The target is an acyl-CoA thioesterase from Chloroflexota.

Target sequence: MAKKDFRFHFRLRVRWPECDAQGIAFNGVYLTWAEVAYSEYCRHLGFRLYKAAELNAFDTVTVKITIEYKAPAFVDEMMEIFVRNVQMGNSSLTLEFELYRQDQEELIASIQGIYATYDNQLRKTYPVPNEVRKLFTHFERTGEVLVFPELAGIEWDKIAS

Starting nanobody, numbered sequentially along the chain: EVQLQESGGGLVQAGGSLRLSCAASGSISSMLRMGWYRQAPGKQREVVAVINAFGGTIYVDSVKGRFTISRDNAKNTVYLQMNSLKPEDTAVYYCNVLFKTNLGEGEWGKGTLVTVSS

Here is the predicted structure of the unmutated complex.
């Protein structure tokens, strides 16, 4: 895999509390970084993952995370985290994450996440809605972010008190 | 304040169809999650179908392929199309709608009776 295979990335700094005594990022922190990356990917696609979940509008649960550690990440380094959707199942989606040091081609880590679309109140999975499927797959195919009227009408930046 | 009004219940012979409607009125915000629930005599209330803001639908297994939940956001209305009705579908059907400004358990309708005769 290479950076040119991805349409989206964001940057985050490795922080002191995330590291062991040698200044190397603890292996469990990569799970947190994958969750942040998933949230940032959805934000790029026009919705706030945690807000959608809080509002029972859309949610997923993590089914499986696979992490391959290739090189250490050091405290205070700037990481580039690349994210893409590689598969849509009936009730699931698969994301790939690749982590690089800023402006470098050395792969630090590779992560695959499998997530199931899930309703918190009923505690049941459900088929990926057609609009969500189109949003992800169209972006991966073309680089364009679709706008759906139902999604546009939800004020993602405001929380009802 | 939001009020939910259910309609479309009644008596129908097995194999027949009914369409339930649930219209919201009052101080309406975005409908985030809409559902139909039913309670047969002597039984606990159970989910029948749910549709969320992103269009995800969930059905209880006993109604899959026979019932269809849908919504009309312009009319603030949720529907349940019930086809191939069976006597075991006899129940009081309740609408539940979760609004953006009223998070939590949402608003419940008063119910509409559906009776399916053999």

Nothing here is measured: both structures and binding outcomes are computed predictions.

## Trial 1

Note on Leu32→Ile, Asn52→Leu and Gly56→Pro in the binder: together they greatly weaken predicted binding relative to the parent, the best design so far. The parent's Asn52 hydrogen-bonds to target Tyr126 and the Ala57 backbone, which a leucine side chain cannot do. That loss may contribute, but the variant cannot be placed reliably on the target.

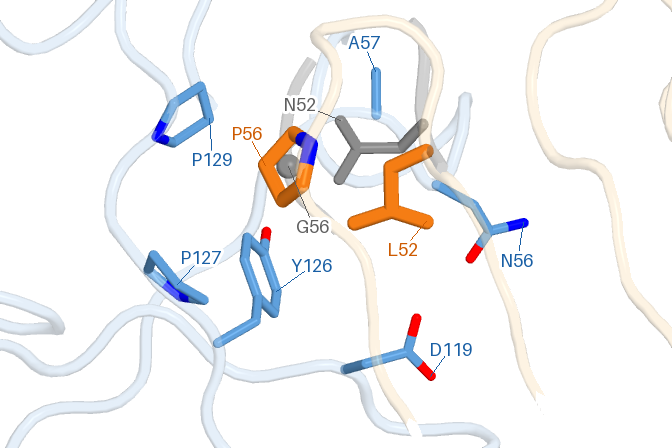
Asn52→Leu and Gly56→Pro near target Ala57, Tyr126 and Pro129, with old side chains gray, new ones orange and target residues blue. The close-ups each come from a single predicted structure, whose polar contacts are dashed; some don't hold up in repeat predictions, and the text doesn't count them.

## Trial 2

The thing to know about Ala53→Leu is that it leaves the predicted interaction about the same. In CDR2, alanine rests against target Ala57, while leucine also reaches Glu150, Leu151 and Ile154. There is evidently room for a larger side chain, but the added contact brings no clear benefit and the parent stays.

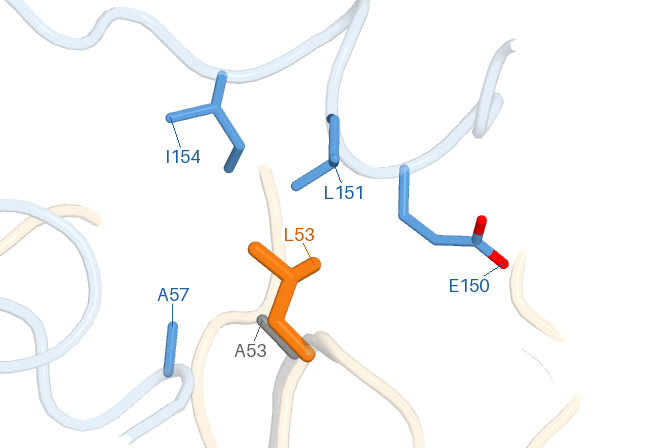
Ala53→Leu beside target Ala57, Glu150, Leu151 and Ile154.

## Trial 3

As for Ser30→Asn, Gly56→Ser and Thr101→Phe, the binder ends up with far worse predicted binding. In the parent, Ser30 grazes target Gly153, Gly56 grazes target Tyr126 and Pro129, and Thr101 has no consistent partner. These sparse contacts do not explain why the variant lacks a credible bound position.

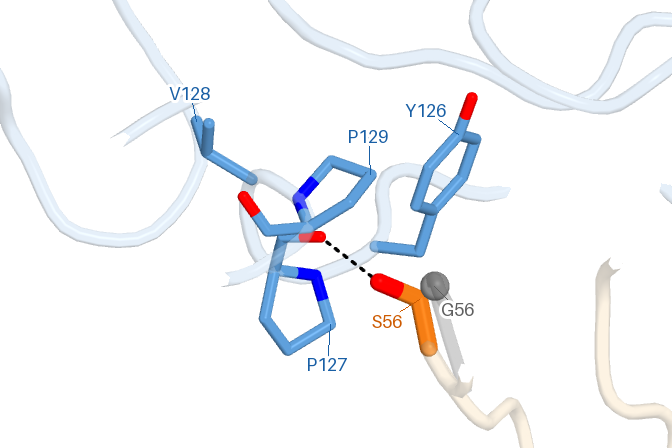
Gly56→Ser by the target loop from Tyr126 to Pro129.

## Trial 4

Flagging Gly56→Tyr, Ile58→Tyr and Lys100→Pro: predicted to be far looser than the parent, with no dependable arrangement of the complex. Binder Ile58 sits among target Asp119, Leu122, Lys124 and Tyr126, where tyrosine may be too bulky. Proline also removes the charge that Lys100 pairs with target Glu155. Any of the three substitutions could be responsible.

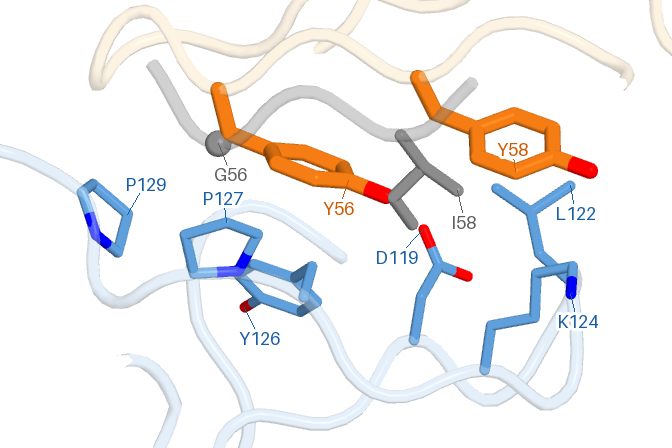
Ile58→Tyr and Gly56→Tyr with target Asp119, Leu122, Lys124 and Tyr126.

## Trial 5

Note on Ala53→Phe, Phe54→Met and Thr57→Phe in the binder: they sharply weaken modelled binding, leaving its placement unresolved. The parent's Phe54 lies in a hydrophobic cluster of target Phe47, Ala57, Phe58, Val132, Leu151 and Trp156. Flexible methionine may fill this space less well than a ring, although the two new phenylalanines could also interfere.

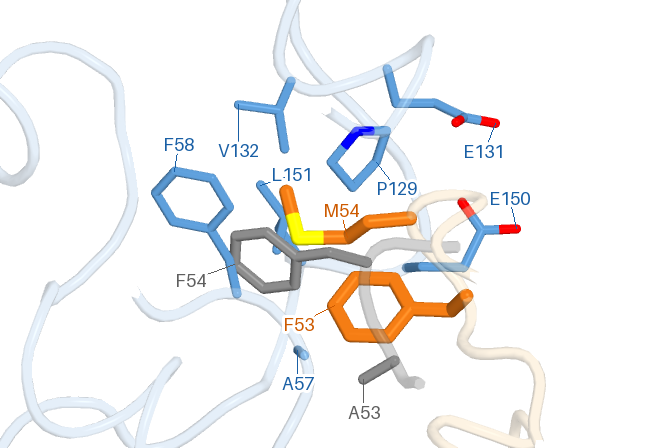
Phe54→Met and Ala53→Phe with target Ala57, Phe58, Val132 and Leu151.

## Trial 6

The thing to know about Leu103→Pro and Glu105→Gln is that they strengthen the predicted interaction, and both enter the parent. Proline keeps leucine's contact with target Leu55, and binder position 105 has no steady partner before or after. The contacts therefore leave the gain unexplained. A stiffer CDR3 or the removal of a negative charge might help.

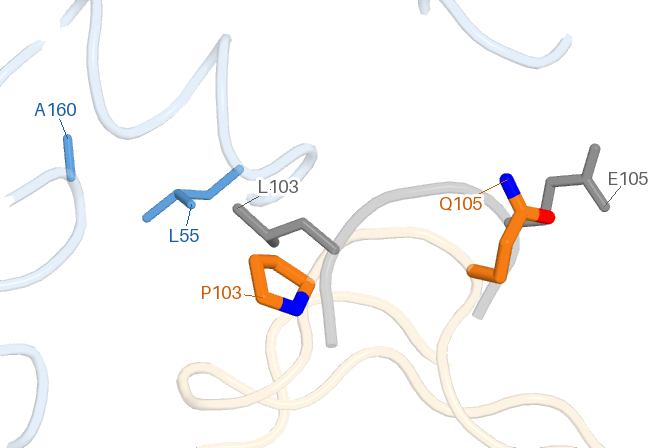
Leu103→Pro and Glu105→Gln with target Leu55 and Ala160.

## Trial 7

As for Thr57→Phe, the binder is expected to bind worse. Like threonine, the ring only brushes target Tyr126 and Pro127, so it may add hydrophobic surface without burying it. A new contact between binder Lys100 and target Ile154 does not compensate, and Thr57 stays.

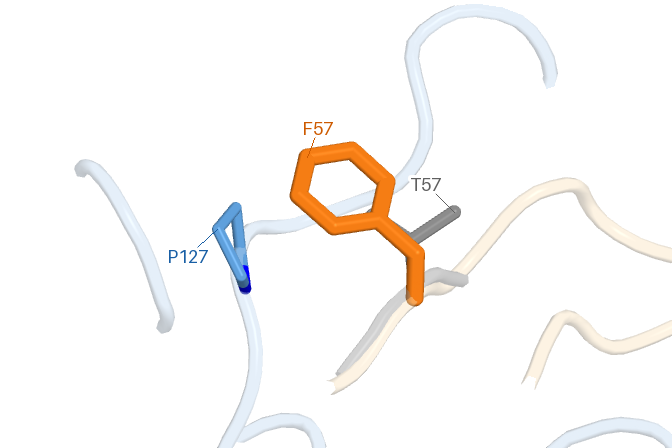
Thr57→Phe next to target Pro127.

## Trial 8

Flagging Asn52→Lys and Ile58→Val: computed to be looser than the parent. Lysine forms a salt bridge with target Asp119 and hydrogen-bonds to Asn56, while the shorter valine loses contact with target Lys124. The binder shifts, gaining a hydrogen bond from its Tyr37 to target Gln121, but its Arg33 loses the salt bridge to Asp119 and its Leu32 leaves target Leu55. The losses apparently outweigh the gains.

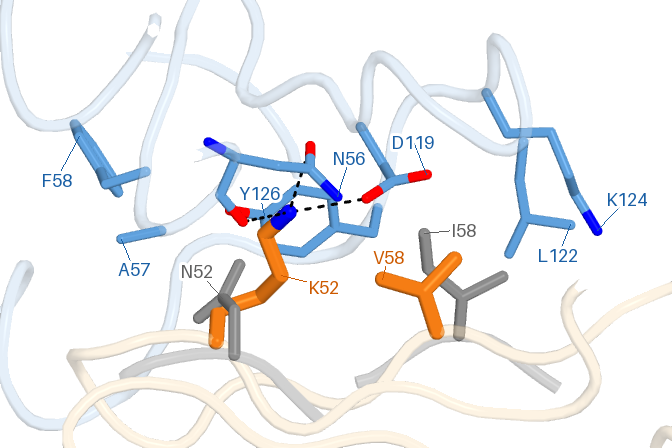
Asn52→Lys and Ile58→Val with target Asn56, Asp119, Lys124 and Tyr126.

## Trial 9

Note on Gly56→Ile and Ile58→Val in the binder: they weaken predicted binding severely. Both positions border target Tyr126, so the pair adds bulk at one spot and trims packing at another. No trustworthy complex emerges to show which change is at fault.

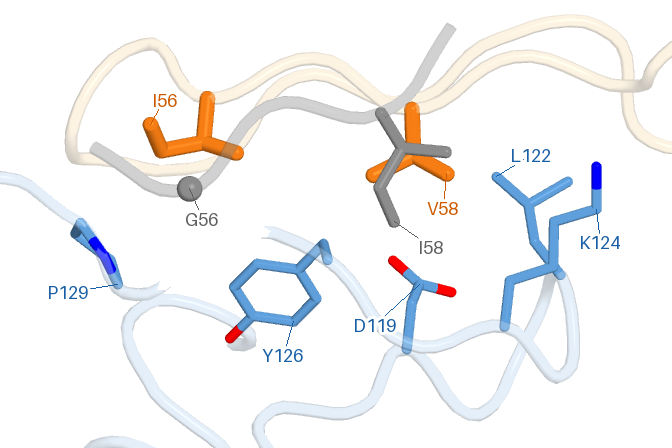
Gly56→Ile and Ile58→Val with target Leu122, Lys124, Tyr126 and Pro129.

## Trial 10

The thing to know about Asn52→Lys, Ala53→Leu and Gly56→Ile is that they strengthen the modelled interaction. All three carry forward. Lys52 pairs with target Asp119 and hydrogen-bonds to Asn56, Leu53 bonds backbone to backbone with target Ala57, and Ile56 lies against the rings of target Tyr126 and Pro129, which glycine hardly reaches. The binder shifts, bringing its Tyr37 onto target Gln121.

Lys52 and Ile56 each appear in an earlier losing pair with Val58. Their value seems to depend on context, perhaps on each other, on Leu53 or on retaining Ile58.

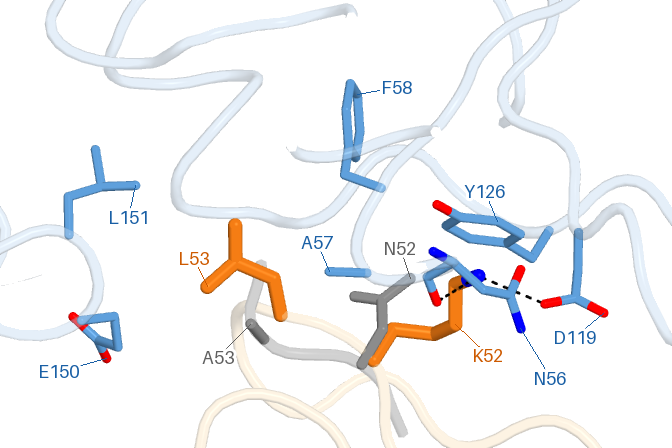
Asn52→Lys and Ala53→Leu with target Asn56, Ala57, Asp119 and Tyr126.

## Trial 11

As for Lys52→Tyr, predicted binding ends up far worse, and the binder finds no convincing position. This single substitution isolates position 52. Tyrosine cannot supply the salt bridge to target Asp119, and its rigid ring probably fits poorly where lysine reaches between target Asn56, Ala57 and Tyr126.

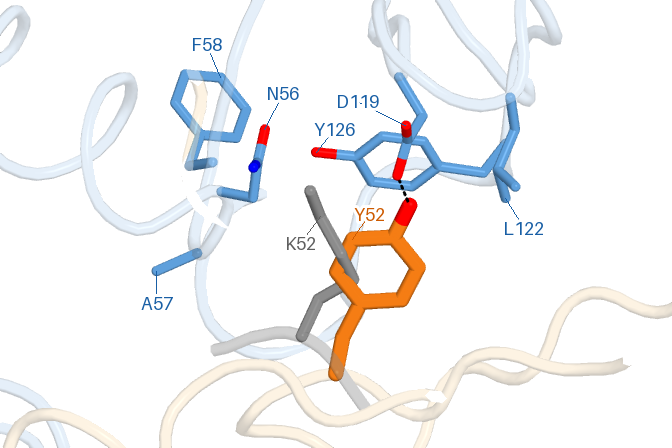
Lys52→Tyr among target Asn56, Ala57, Asp119 and Tyr126.

## Trial 12

Flagging Leu32→Phe, Lys52→Arg and Phe54→Leu: expected to be looser than the parent. Arginine preserves the salt bridge to target Asp119, but Leu54 loses the ring's contacts with target Val132 and Glu150. Phe32 meets target Leu55 and Asn56 instead of Ile154, and the binder moves, parting its Tyr37 from target Gln121. Conserving the charge is apparently not enough when the surrounding packing changes.

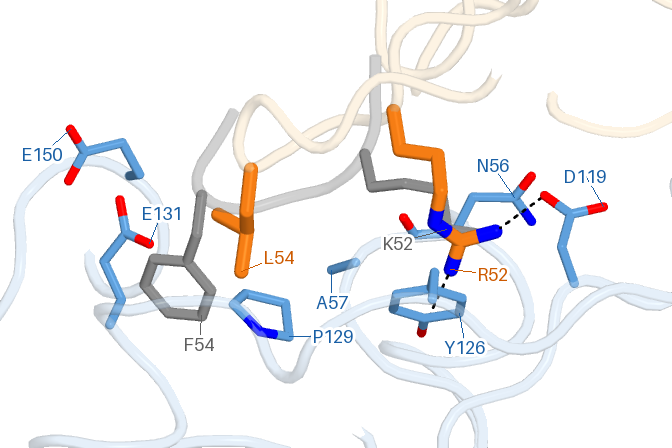
Lys52→Arg and Phe54→Leu with target Asp119, Tyr126, Pro129 and Glu150.

## Trial 13

Note on Leu32→Asp, Lys52→Arg and Gly104→Met in the binder: they greatly weaken computed binding. Arginine bridges to both Asp59 and Asp119 of the target in a shifted complex. However, Asp32 gives up the hydrophobic contact with target Ile154, and Met104 loses glycine's backbone hydrogen bond to target Lys158. An extra salt bridge seems unable to offset such losses.

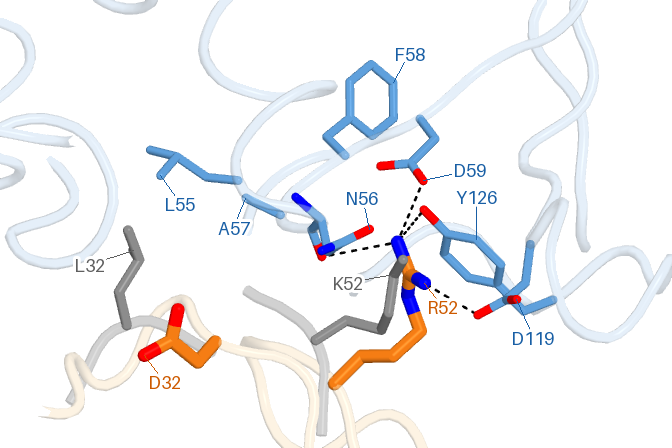
Lys52→Arg and Leu32→Asp with target Leu55, Asn56, Asp59 and Asp119.

## Trial 14

The thing to know about Leu98→Lys is that it strengthens the predicted interaction, so it joins the parent. This CDR3 position still touches target Leu55, plausibly through lysine's hydrocarbon stem, while binder Lys52 loses a hydrogen bond to the target's Asn56 side chain. The contacts do not explain the improvement, though a charged tip may suit a partly exposed position.

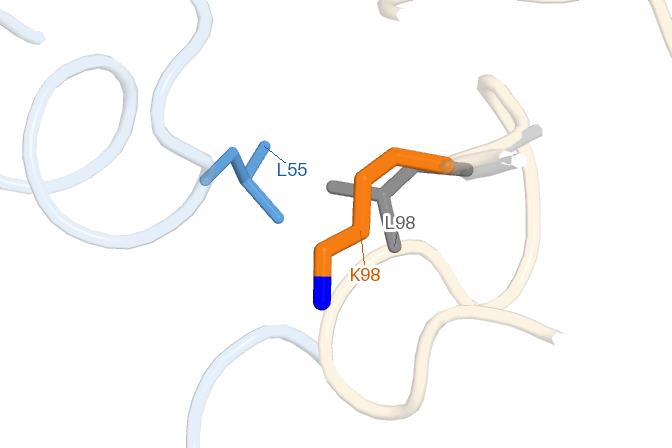
Leu98→Lys beside target Leu55.

## Trial 15

As for Ile58→Val and Pro103→Leu, the binder is predicted to bind about as well as before, and the parent stays. Valine loses target Asp119 but keeps Leu122, Lys124 and Tyr126. Leucine retains proline's contacts with target Leu55 and Glu155, although binder Asn102 loses its backbone hydrogen bond to Glu155. Neither Ile58 nor Pro103 appears essential in this background.

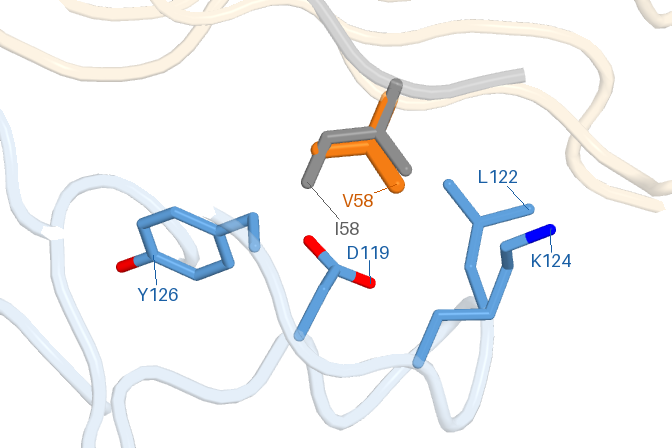
Ile58→Val with target Asp119, Leu122, Lys124 and Tyr126.

## Trial 16

Flagging Val50→Ile and Phe54→Lys: modelled as far looser than the parent, with no reliable bound structure. Binder Val50 only skims the target, whereas Phe54 nestles among target Pro129, Glu131, Val132, Phe148, Glu150 and Leu151. Putting a charge into this largely hydrophobic site is the likelier cause, despite the nearby glutamates, but the pair does not isolate it.

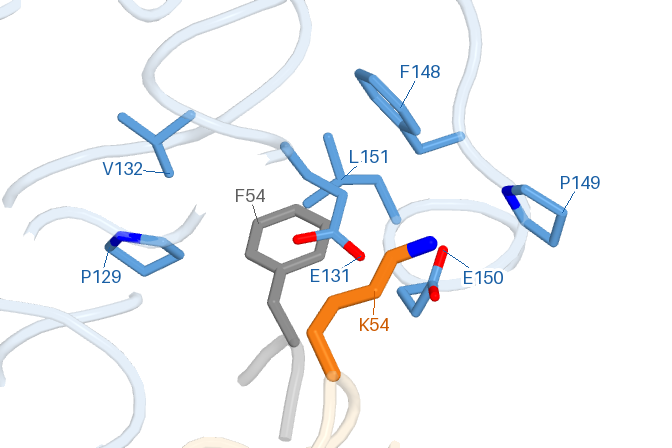
Phe54→Lys, overlaid on the parent's bound position, with target Pro129, Val132, Phe148 and Leu151.

## The resulting design

The best design comes from trial 14 and is predicted to bind far better than the start, with a confidently modelled interface. It carries Asn52→Lys, Ala53→Leu, Gly56→Ile, Leu98→Lys, Leu103→Pro and Glu105→Gln.

Final sequence: EVQLQESGGGLVQAGGSLRLSCAASGSISSMLRMGWYRQAPGKQREVVAVIKLFGITIYVDSVKGRFTISRDNAKNTVYLQMNSLKPEDTAVYYCNVKFKTNPGQGEWGKGTLVTVSS

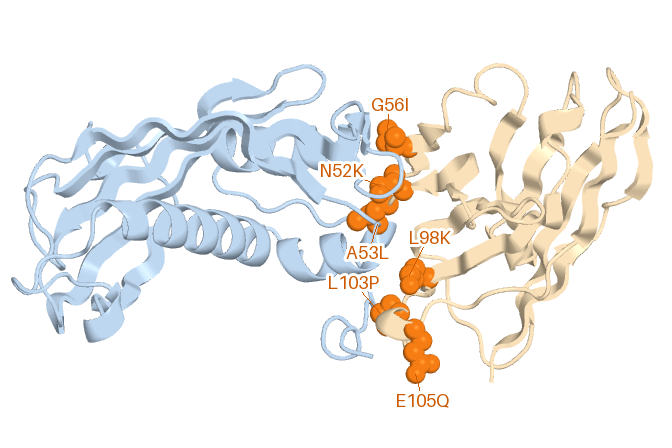
The final complex, with the target pale blue, the binder pale orange and side chains that differ from the start as orange spheres.

The predictions favor an interface centered on CDR2. Binder position 52 suits a slender, positive lysine reaching target Asp119. Position 54 suits phenylalanine against target Val132 and Leu151: every variant replacing it does worse, though none changes it alone. Aliphatic side chains fit around them, with Leu53 on target Ala57, Ile56 on target Tyr126 and Pro129, and Ile58 on target Leu122 and Tyr126. Lys52, Leu53 and Ile56 are favored as a set.

Outside CDR2, the favored binder holds target Gln121 with framework Tyr37 and target Ile154 with hydrophobic Leu32. Its CDR3 covers target Leu55 with Lys98 and Pro103, and its residues 100 to 102 run along the target loop from Pro149 to Glu155, bonding mainly through backbone groups. Lysine at 98 is the only improvement shown by a single substitution.

The predictions most directly disfavor tyrosine at binder position 52 and phenylalanine at 57. With less certainty, because other substitutions accompany them, they also argue against lysine at 54, aspartate at 32, and changes that disturb CDR3's backbone hydrogen bonds at the same time as nearby packing.